The starting design is a 74-residue helical minibinder set against the DNA replication complex GINS protein PSF1. Its third helix runs along a largely helical face of the target, with the first helix adding contacts alongside.

Target sequence: MSRQTKMFGEKAFDLLKELERSSQTIPAFDDDGVRQVLEEIKAIFEENVAQASSYNASGDRSLWPLLNFRHAALQRNKRCLLAYLYERCRRIKALRWEFGPIIPGDIKQALCEPEVTFFNNYSKSLAAYMCSAGYNQGLPIDLTNNLRPPKSLYIEVRCMEDYGKFELDDGEVIHLKKNSQHYLPRAQVESLVRQGILHHIA

Starting binder sequence: SRSLIDVIKEYHRAIENNESEEEILRLLDEGKRLKREIEEKSPPGSPERELAAFFVRALKDQTEFIIAYNEFLS

Here is the predicted structure of the unmutated complex.
């Protein structure tokens, strides 16, 4: 099998794919996978350093395409790994909203230590924000109880025709233009979905 | 004095040894300084300037990644 048939960054992309396949709460943190990607990043960087030393000795400009190829592979690995970590952090924030300030034990086992720390710090910041907002109005506000509806109450929709202005129950007006996308409460737009004016994006 | 290649090798060693962000940034700044010296002595488009630009960009990009990853660890 030639070296050209293997893609640099396959492991980093696999991390993202496994995360996407796990549509439920959050899959276990892949410590071995992350370590492997970090080692790949170091190895590709080392190859470029070694080639720079060879270039300095030989002056061989034909090495430029290889240097650029390795750099592109390196950046792809970095982007995929950071995307994996940041998407997990996004889901961890959602856990705080769904379950409150205490992590269920089985979910905690799926997190790495930095992720547990991230959850706790996020939870403290959220609590401080809620306390500050209520203090300015004279009452603490718990945003997790009142302002974060379940996902099934909001749907992402694509507008299939120019409908014009649509007023939500709270008085907010949205502009429904052909091919525009919106995140809207299902109950308020259900008739438009049934009429085919809006299409529910799965 | 020190060459750009020597700084790049030291940078790589610093990454291997998990040196501090402060050391990584110091080496990046040294690389940028050496790139400017090369630019002062070489015409635009010369091989020396192109290589210097490539590696300083590579060091910059690697440093941004290290900072982003360390932010996750914190």
């Amino acid at each position: 099998m030639s070296r050209q048939t293997k893609m640099f960054g396959e492991k980093a992309f696999d991390l993202l794919k496994e995360l996407e396949r796990s549509s439920q709460t959050i899959p276990a943190f892949d410590d071995d996978g992350v370590r492997q990607v970090l080692e790949e990043i170091k190895a590709i960087f080392e190859e470029n350093v070694a080639q720079a030393s060879s270039y300095n000795a030989s002056g061989d400009r034909s090495l430029w395409p290889l240097l650029n190829f390795r750099h592109a592979a390196l950046q792809r690995n970095k982007r995929c790994l950071l995307a994996y970590l940041y998407e997990r952090c996004r889901r961890i924030k959602a856990l705080r909203w769904e379950f409150g300030p205490i992590i269920p034990g089985d979910i905690k086992q799926a997190l790495c230590e930095p992720e547990v720390t991230f959850f706790n710090n996020y939870s403290k910041s959220l609590a401080a924000y809620m306390c500050s907002a209520g203090y300015n109005q004279g009452l603490p506000i718990d945003l997790t109880n009142n302002l974060r509806p379940p996902k099934s109450l909001y749907i992402e929709v694509r507008c299939m025709e120019d409908y014009g202005k649509f007023e939500l129950d709270d008085g907010e007006v949205i502009h429904l233009k052909k091919n525009s996308q919106h995140y809207l409460p299902r109950a308020q737009v259900e008739s438009l979905v049934r009429q085919g004016i809006l299409h529910h994006i799965a | 004095s020190r060459s750009l290649i020597d700084v790049i090798k030291e940078y790589h060693r610093a990454i291997e040894n998990n040196e501090s962000e402060e050391e990584i940034l110091r080496l990046l700044d040294e690389g940028k300084r050496l790139k400017r010296e090369i630019e002062e002595k070489s015409p635009p488009g010369s091989p020396e300037r192109e290589l210097a630009a490539f590696f300083v960009r590579a060091l910059k990009d690697q440093t941004e990644f290290i900072i982003a990853y360390n932010e996750f660890l914190s």

Every structure and outcome here comes from computation, not from a lab measurement.

On the binder's third helix, E50 forms a salt bridge with target R61, and F54 rests against target W64, L67 and H71. Binder D61 and Q62 hydrogen-bond to target H71 and K78, respectively. Farther along, F65, Y69 and F72 cover a hydrophobic stretch that includes target L38, L82 and L85. The first helix lies mainly over target F45. Changes are always to the binder, and each variant is made from the parent, the best design so far.

Q: How does I15→T/E50→A/D61→P/F72→Y alter the predicted interaction with the target?

A: It is greatly diminished. The variant has no reliable placement on the target, so explanations rest on the old contacts. Alanine cannot keep the salt bridge to target R61, and threonine offers target F45 less greasy surface. Proline cannot keep the hydrogen bond to target H71 and may kink the helix. Tyrosine brings a hydroxyl toward target L85 and C89. Any of these could contribute.

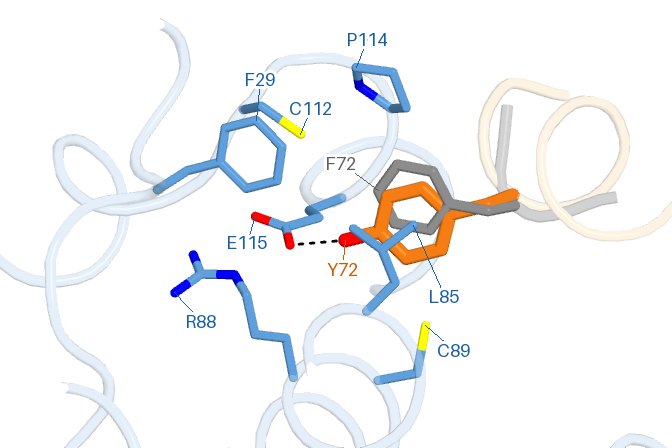
F72→Y near target F29, L85, C89 and P114, with the old side chain gray, the new one orange and target residues blue. Dashes in these pictures mark polar contacts in a single prediction; some don't hold up in repeat predictions, and the text doesn't count them.

Q: What is P47→Q/L51→I/F54→S/F72→I likely to do to binding?

A: Likely weaken it a great deal. Binder S54 still meets target W64 but no longer L67 or H71. I72 keeps target L85 and picks up Y86, while giving up F29, C89, C112, P114 and E115. Binder D61 also loses target H71. I51 keeps the old contacts and Q47 gains a hydrogen bond to target Y55, so the missing aromatic rings are the likelier cause.

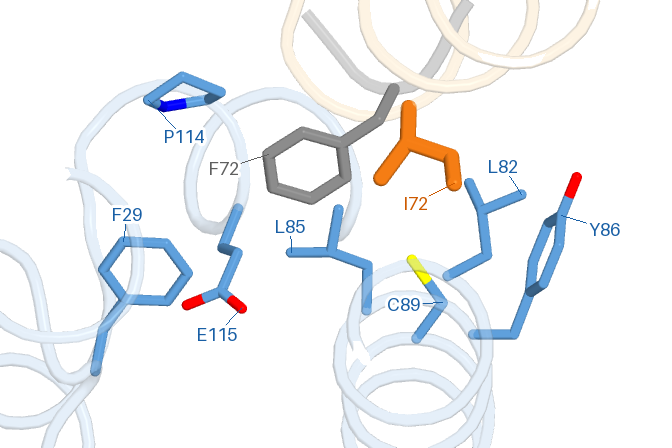
F72→I with target F29, L85, Y86, C89 and P114.

Q: Is F72→K/L73→I predicted to impair binding?

A: Yes, severely. No dependable bound arrangement emerges. In the parent, L73 only grazes target P114, whereas F72 sits among target F29, L85, C89, C112 and P114. A charged lysine plausibly suits that mostly nonpolar pocket poorly, even with target E115 nearby, though the changes are not tested apart.

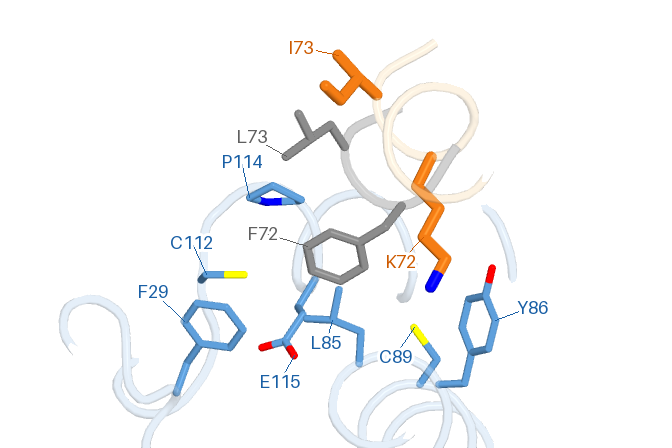
F72→K/L73→I laid onto the parent's pose, with target F29, L85, C89, P114 and E115.

Q: State how H12→M/P47→L alters the modelled interaction.

A: It is enhanced. Binder H12 lay against target F45 and E46, while M12 lies against E46 and V49, where a flexible, nonpolar chain may fit better. L47 meets target G59, and the backbone of binder G45 gains a hydrogen bond to target R61. Binder F54 and F55 add target A52 and S53, respectively, although I8 and L51 lose some packing. Both changes carry forward in the new parent.

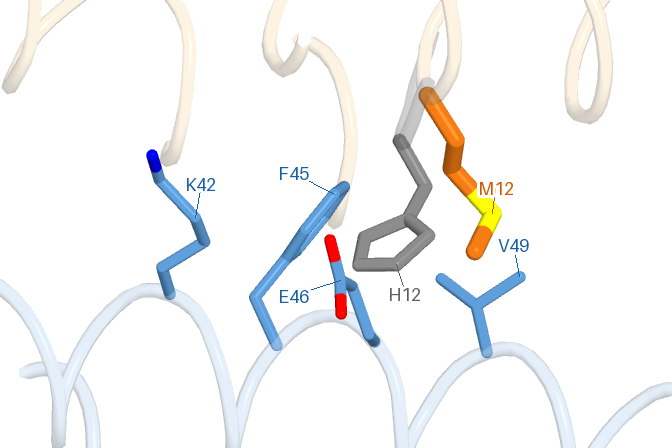
H12→M with target K42, F45, E46 and V49.

Q: What effect on binding is expected from I5→S/E16→W/A58→H/Q62→F?

A: A large loss. Binder F62 stays against target F45 but cannot make glutamine's hydrogen bond to K78. H58 presses on target F45 and N48 and bonds to the F45 backbone, while binder Y11 and L59 lose F45. The new rings may crowd that spot. S5 gains a hydrogen bond to target S53 and W16 reaches L38 and K42, so added contacts alone do not ensure a better prediction.

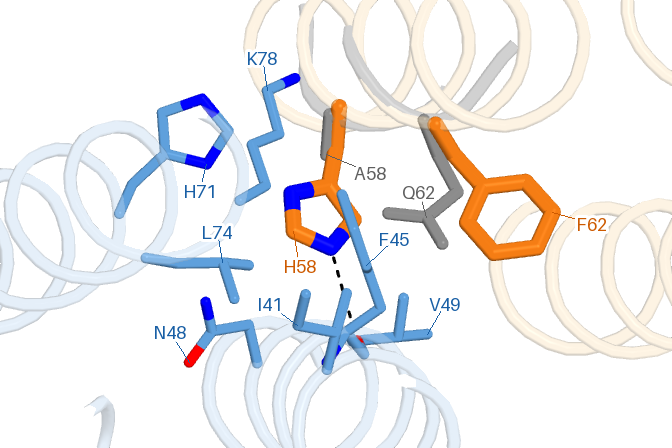
A58→H/Q62→F with target F45, N48, H71 and K78.

Q: Does L47→A/F54→M/F55→A/R57→H impair binding in the prediction?

A: Yes, badly. Binder M54 holds target W64 and L67 but lets go of A52 and H71. A55 makes no lasting contact where phenylalanine covered target A52 and S53, and A47 loses target G59. H57 does settle against target H71, but that probably cannot make up for stripping the neighboring aromatic rings.

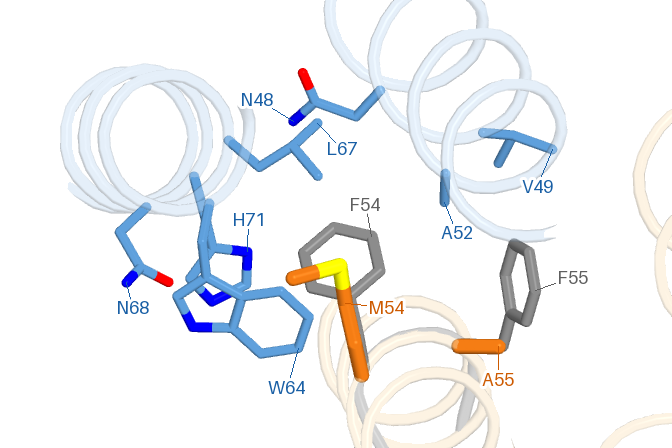
F54→M/F55→A with target V49, A52, W64, L67 and H71.

Q: How does F55→W/L73→W alter the computed interaction?

A: It is diminished. Binder W55 keeps target A52 and trades S53 for V49, while W73 spreads from target P114 onto F29 and C112. Meanwhile binder F54 loses target A52, L59 loses F45 and F72 loses P114. Despite some gains elsewhere, the bulky tryptophans may be displacing well-seated neighbors.

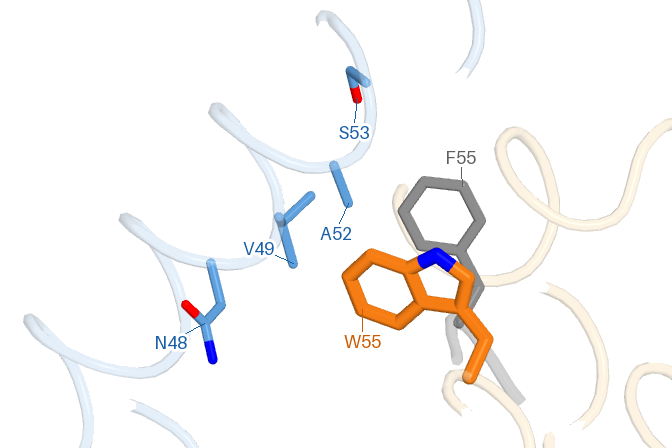
F55→W with target V49, A52 and S53.

Q: What is E16→M/L51→P likely to do to binding?

A: Likely little. M16 removes a negative charge near target E46 but hardly engages the surface. Binder P51 keeps target N56 and W64 and loses A52. The backbone bond to target R61 and some nearby packing also go, while binder F55 gains target V49. Proline may be tolerated because it sits early in the helix, or gains and losses may cancel. The parent stays.

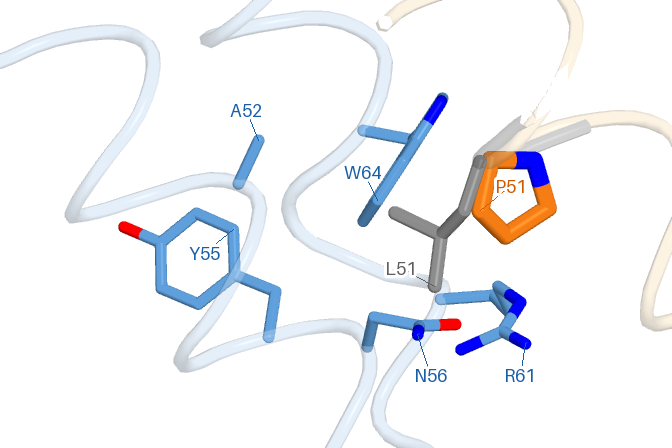
L51→P with target A52, N56 and W64.

Q: Is I8→V/E21→P/L47→P/A58→L expected to impair binding?

A: No, predicted binding improves. Binder A58 only brushed target F45 and H71, whereas L58 fits against N48, V49 and H71, plausibly filling spare room with nonpolar bulk. V8 sits on target V49, and P21 makes no regular target contact. Position 47 returns to proline, and the contact with target G59 and the backbone bond to R61 disappear. Leucine 58 is an attractive explanation but is not isolated. All these changes enter the new parent.

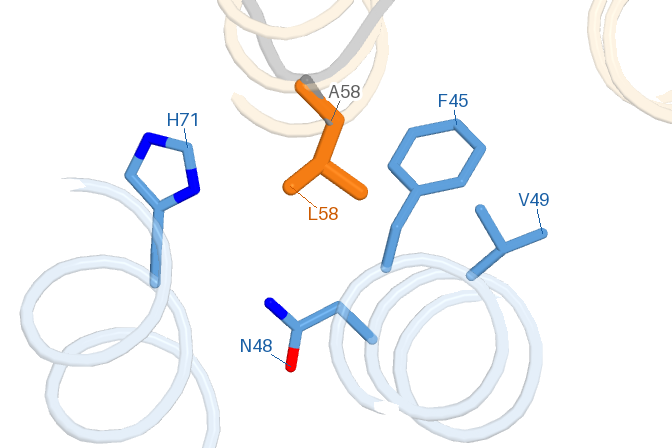
A58→L with target F45, N48, V49 and H71.

Q: State how I15→V/L58→K/F65→Y/Y69→R alters the predicted interaction.

A: It is weakened. Binder Y65 loses target L38 and L82, and R69 keeps L38 but loses L85. A hydroxyl and a charge probably suit this leucine-rich stretch poorly. K58 preserves leucine's contacts and adds a hydrogen bond to target H71, though perhaps at the cost of partly burying a charge. V15 gains packing on target K42 and F45.

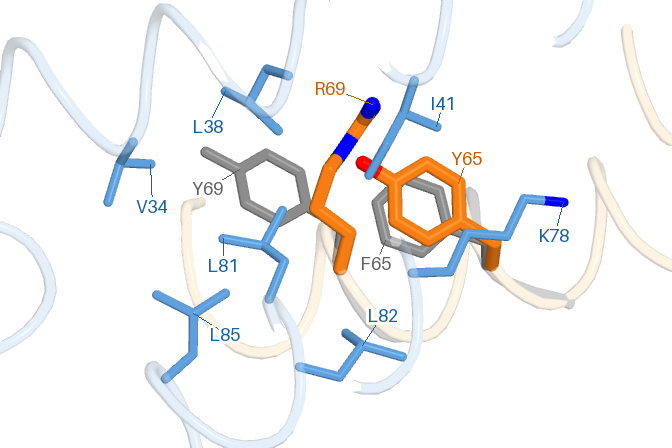
F65→Y/Y69→R with target L38, I41, L81, L82 and L85.

Q: What is the expected effect of E16→S/L73→N on binding?

A: Next to none. In this parent, binder E16 forms a salt bridge with target K42 but also lies near the like charge of E46. Serine removes attraction and repulsion together, which may balance out. N73, like leucine, only skims target P114. Neither change is kept.

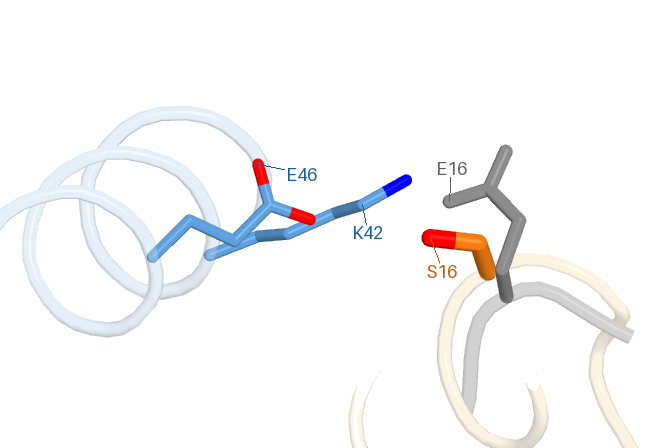
E16→S with target K42 and E46.

Q: Does F54→Y/N70→R impair modelled binding?

A: No, it improves it. Binder Y54 keeps the ring's packing against target A52, W64, L67 and H71 and adds hydrogen bonds to N48 and H71. Binder E50 gains a hydrogen bond to target Y55, and L58 shifts from target N48 to F45. Position 70 has no persistent target contact before or after, so the new hydroxyl, with polar partners within reach, is the likelier source. This variant becomes the parent.

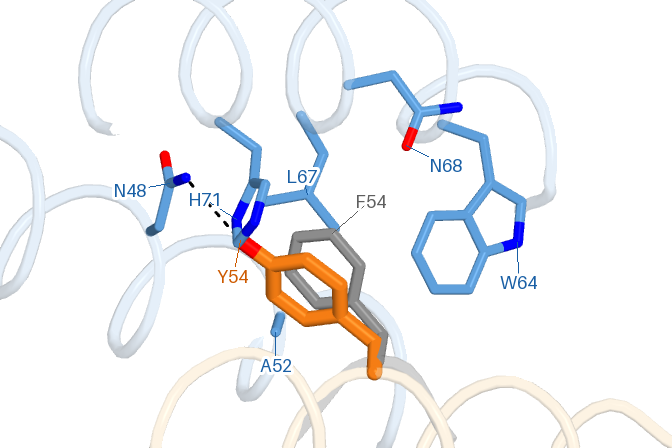
F54→Y with target N48, A52, W64, L67 and H71.

Q: How does F55→K/R57→V/L58→I/F72→L alter the computed interaction?

A: It is diminished. Binder L72 keeps target L85 and gains Y86 but loses C89, C112, P114 and E115, much as isoleucine did. K55 loses target V49, and binder Y54 loses its bond to target N48. V57 and I58 keep their predecessors' contacts, which again points toward the removed rings.

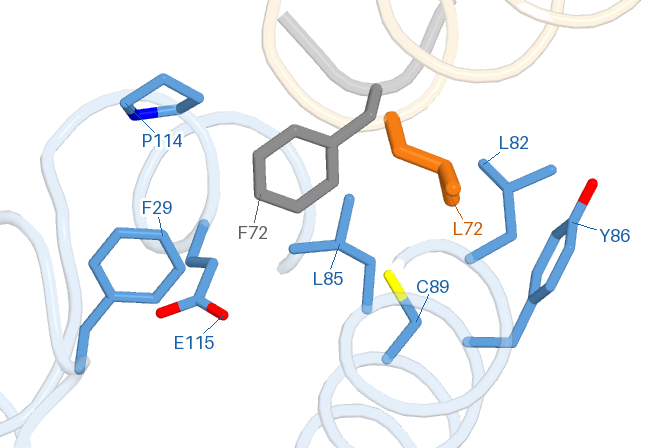
F72→L with target L85, Y86, C89, P114 and E115.

Q: What is Y54→F/L58→E likely to do to binding?

A: Likely reduce it. Without the hydroxyl, binder position 54 loses its hydrogen bonds to target N48 and H71. E58 bonds to H71 instead but abandons target F45 and V49. As with lysine at this position, a new polar bond may not repay placing a charge beside nonpolar residues, though the lost hydroxyl could also explain the drop.

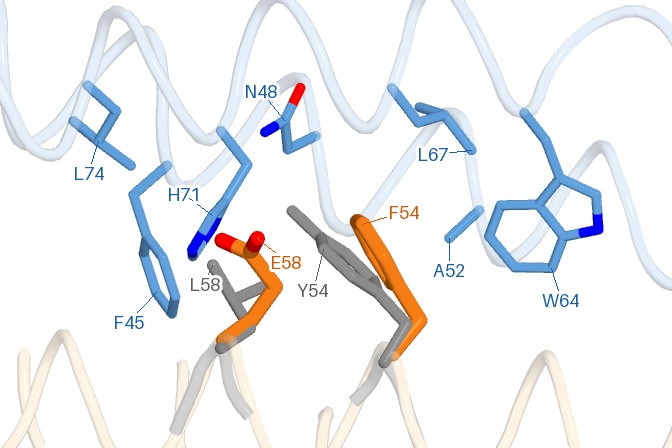
Y54→F/L58→E with target F45, N48, W64 and H71.

Q: Is P47→D/L73→V predicted to impair binding?

A: No, binding is left about as it was. Binder D47 keeps the packing on target Y55, hydrogen-bonds to it and forms a salt bridge with target R61. Binder E50 loses its own bond to Y55, so the gain may be largely an exchange. V73 remains at the fringe of target P114. The parent is retained.

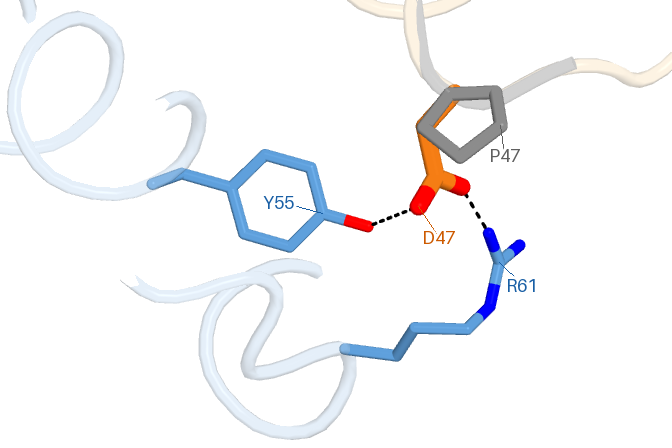
P47→D with target Y55 and R61.

Q: State how L59→V/D61→S alters the modelled interaction.

A: It is essentially unaltered. Binder V59 no longer reaches target F45, while S61 swaps aspartate's hydrogen bond to target H71 for bonds to Q75 and K78. Binder F72 gains target F29. This polar patch appears to accept more than one bonding pattern. Neither change carries forward.

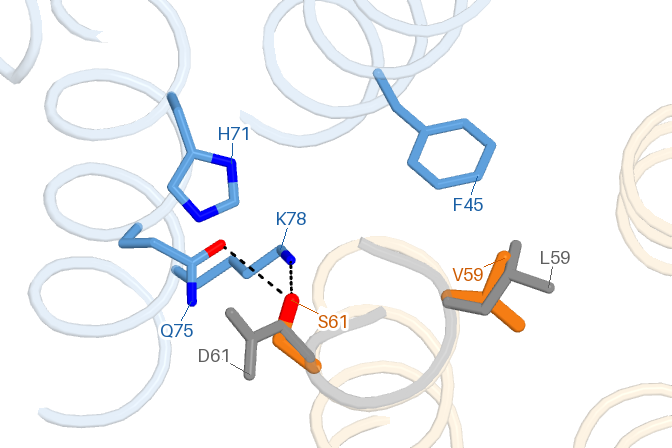
L59→V/D61→S with target F45, H71, Q75 and K78.

The best design overall carries I8→V/H12→M/E21→P/F54→Y/A58→L/N70→R. Its interface is confidently modelled, and its predicted binding is far better than that of the start.

Final binder sequence: SRSLIDVVKEYMRAIENNESPEEILRLLDEGKRLKREIEEKSPPGSPERELAAYFVRLLKDQTEFIIAYREFLS

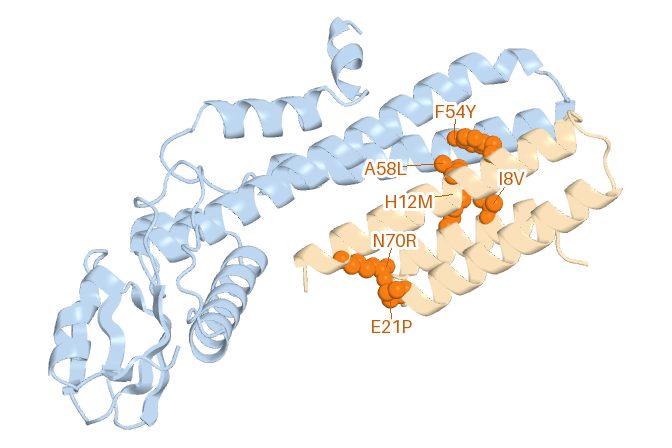
The whole final complex, with the target pale blue, the binder pale orange and side chains that differ from the start as orange spheres.

Because changes came in groups, the lessons for single positions are inferences. The predictions favor a binder whose third helix lays aromatic and other nonpolar side chains along the target. Position 54 does best with tyrosine, which packs against target W64 and L67 while bonding to N48 and H71. Phenylalanine 55 and leucine 58 cover the area around target F45, V49 and A52, helped by methionine 12 from the first helix. Phenylalanine 65 and tyrosine 69 suit the leucine-rich stretch, and phenylalanine 72 spans the pocket from target L85 to P114. Every variant that replaces that last ring fares worse.

Among polar contacts, the favored designs keep binder E50 paired with target R61, Q62 with target K78, and a hydrogen-bonding side chain at 61. Binder positions 16, 47, 51, 59 and 73 accept some substitutions. The predictions discourage shrinking the key aromatics, putting charges at 55, 58, 69 or 72, crowding the interface with extra or larger rings, and placing proline in the middle of the binding helix.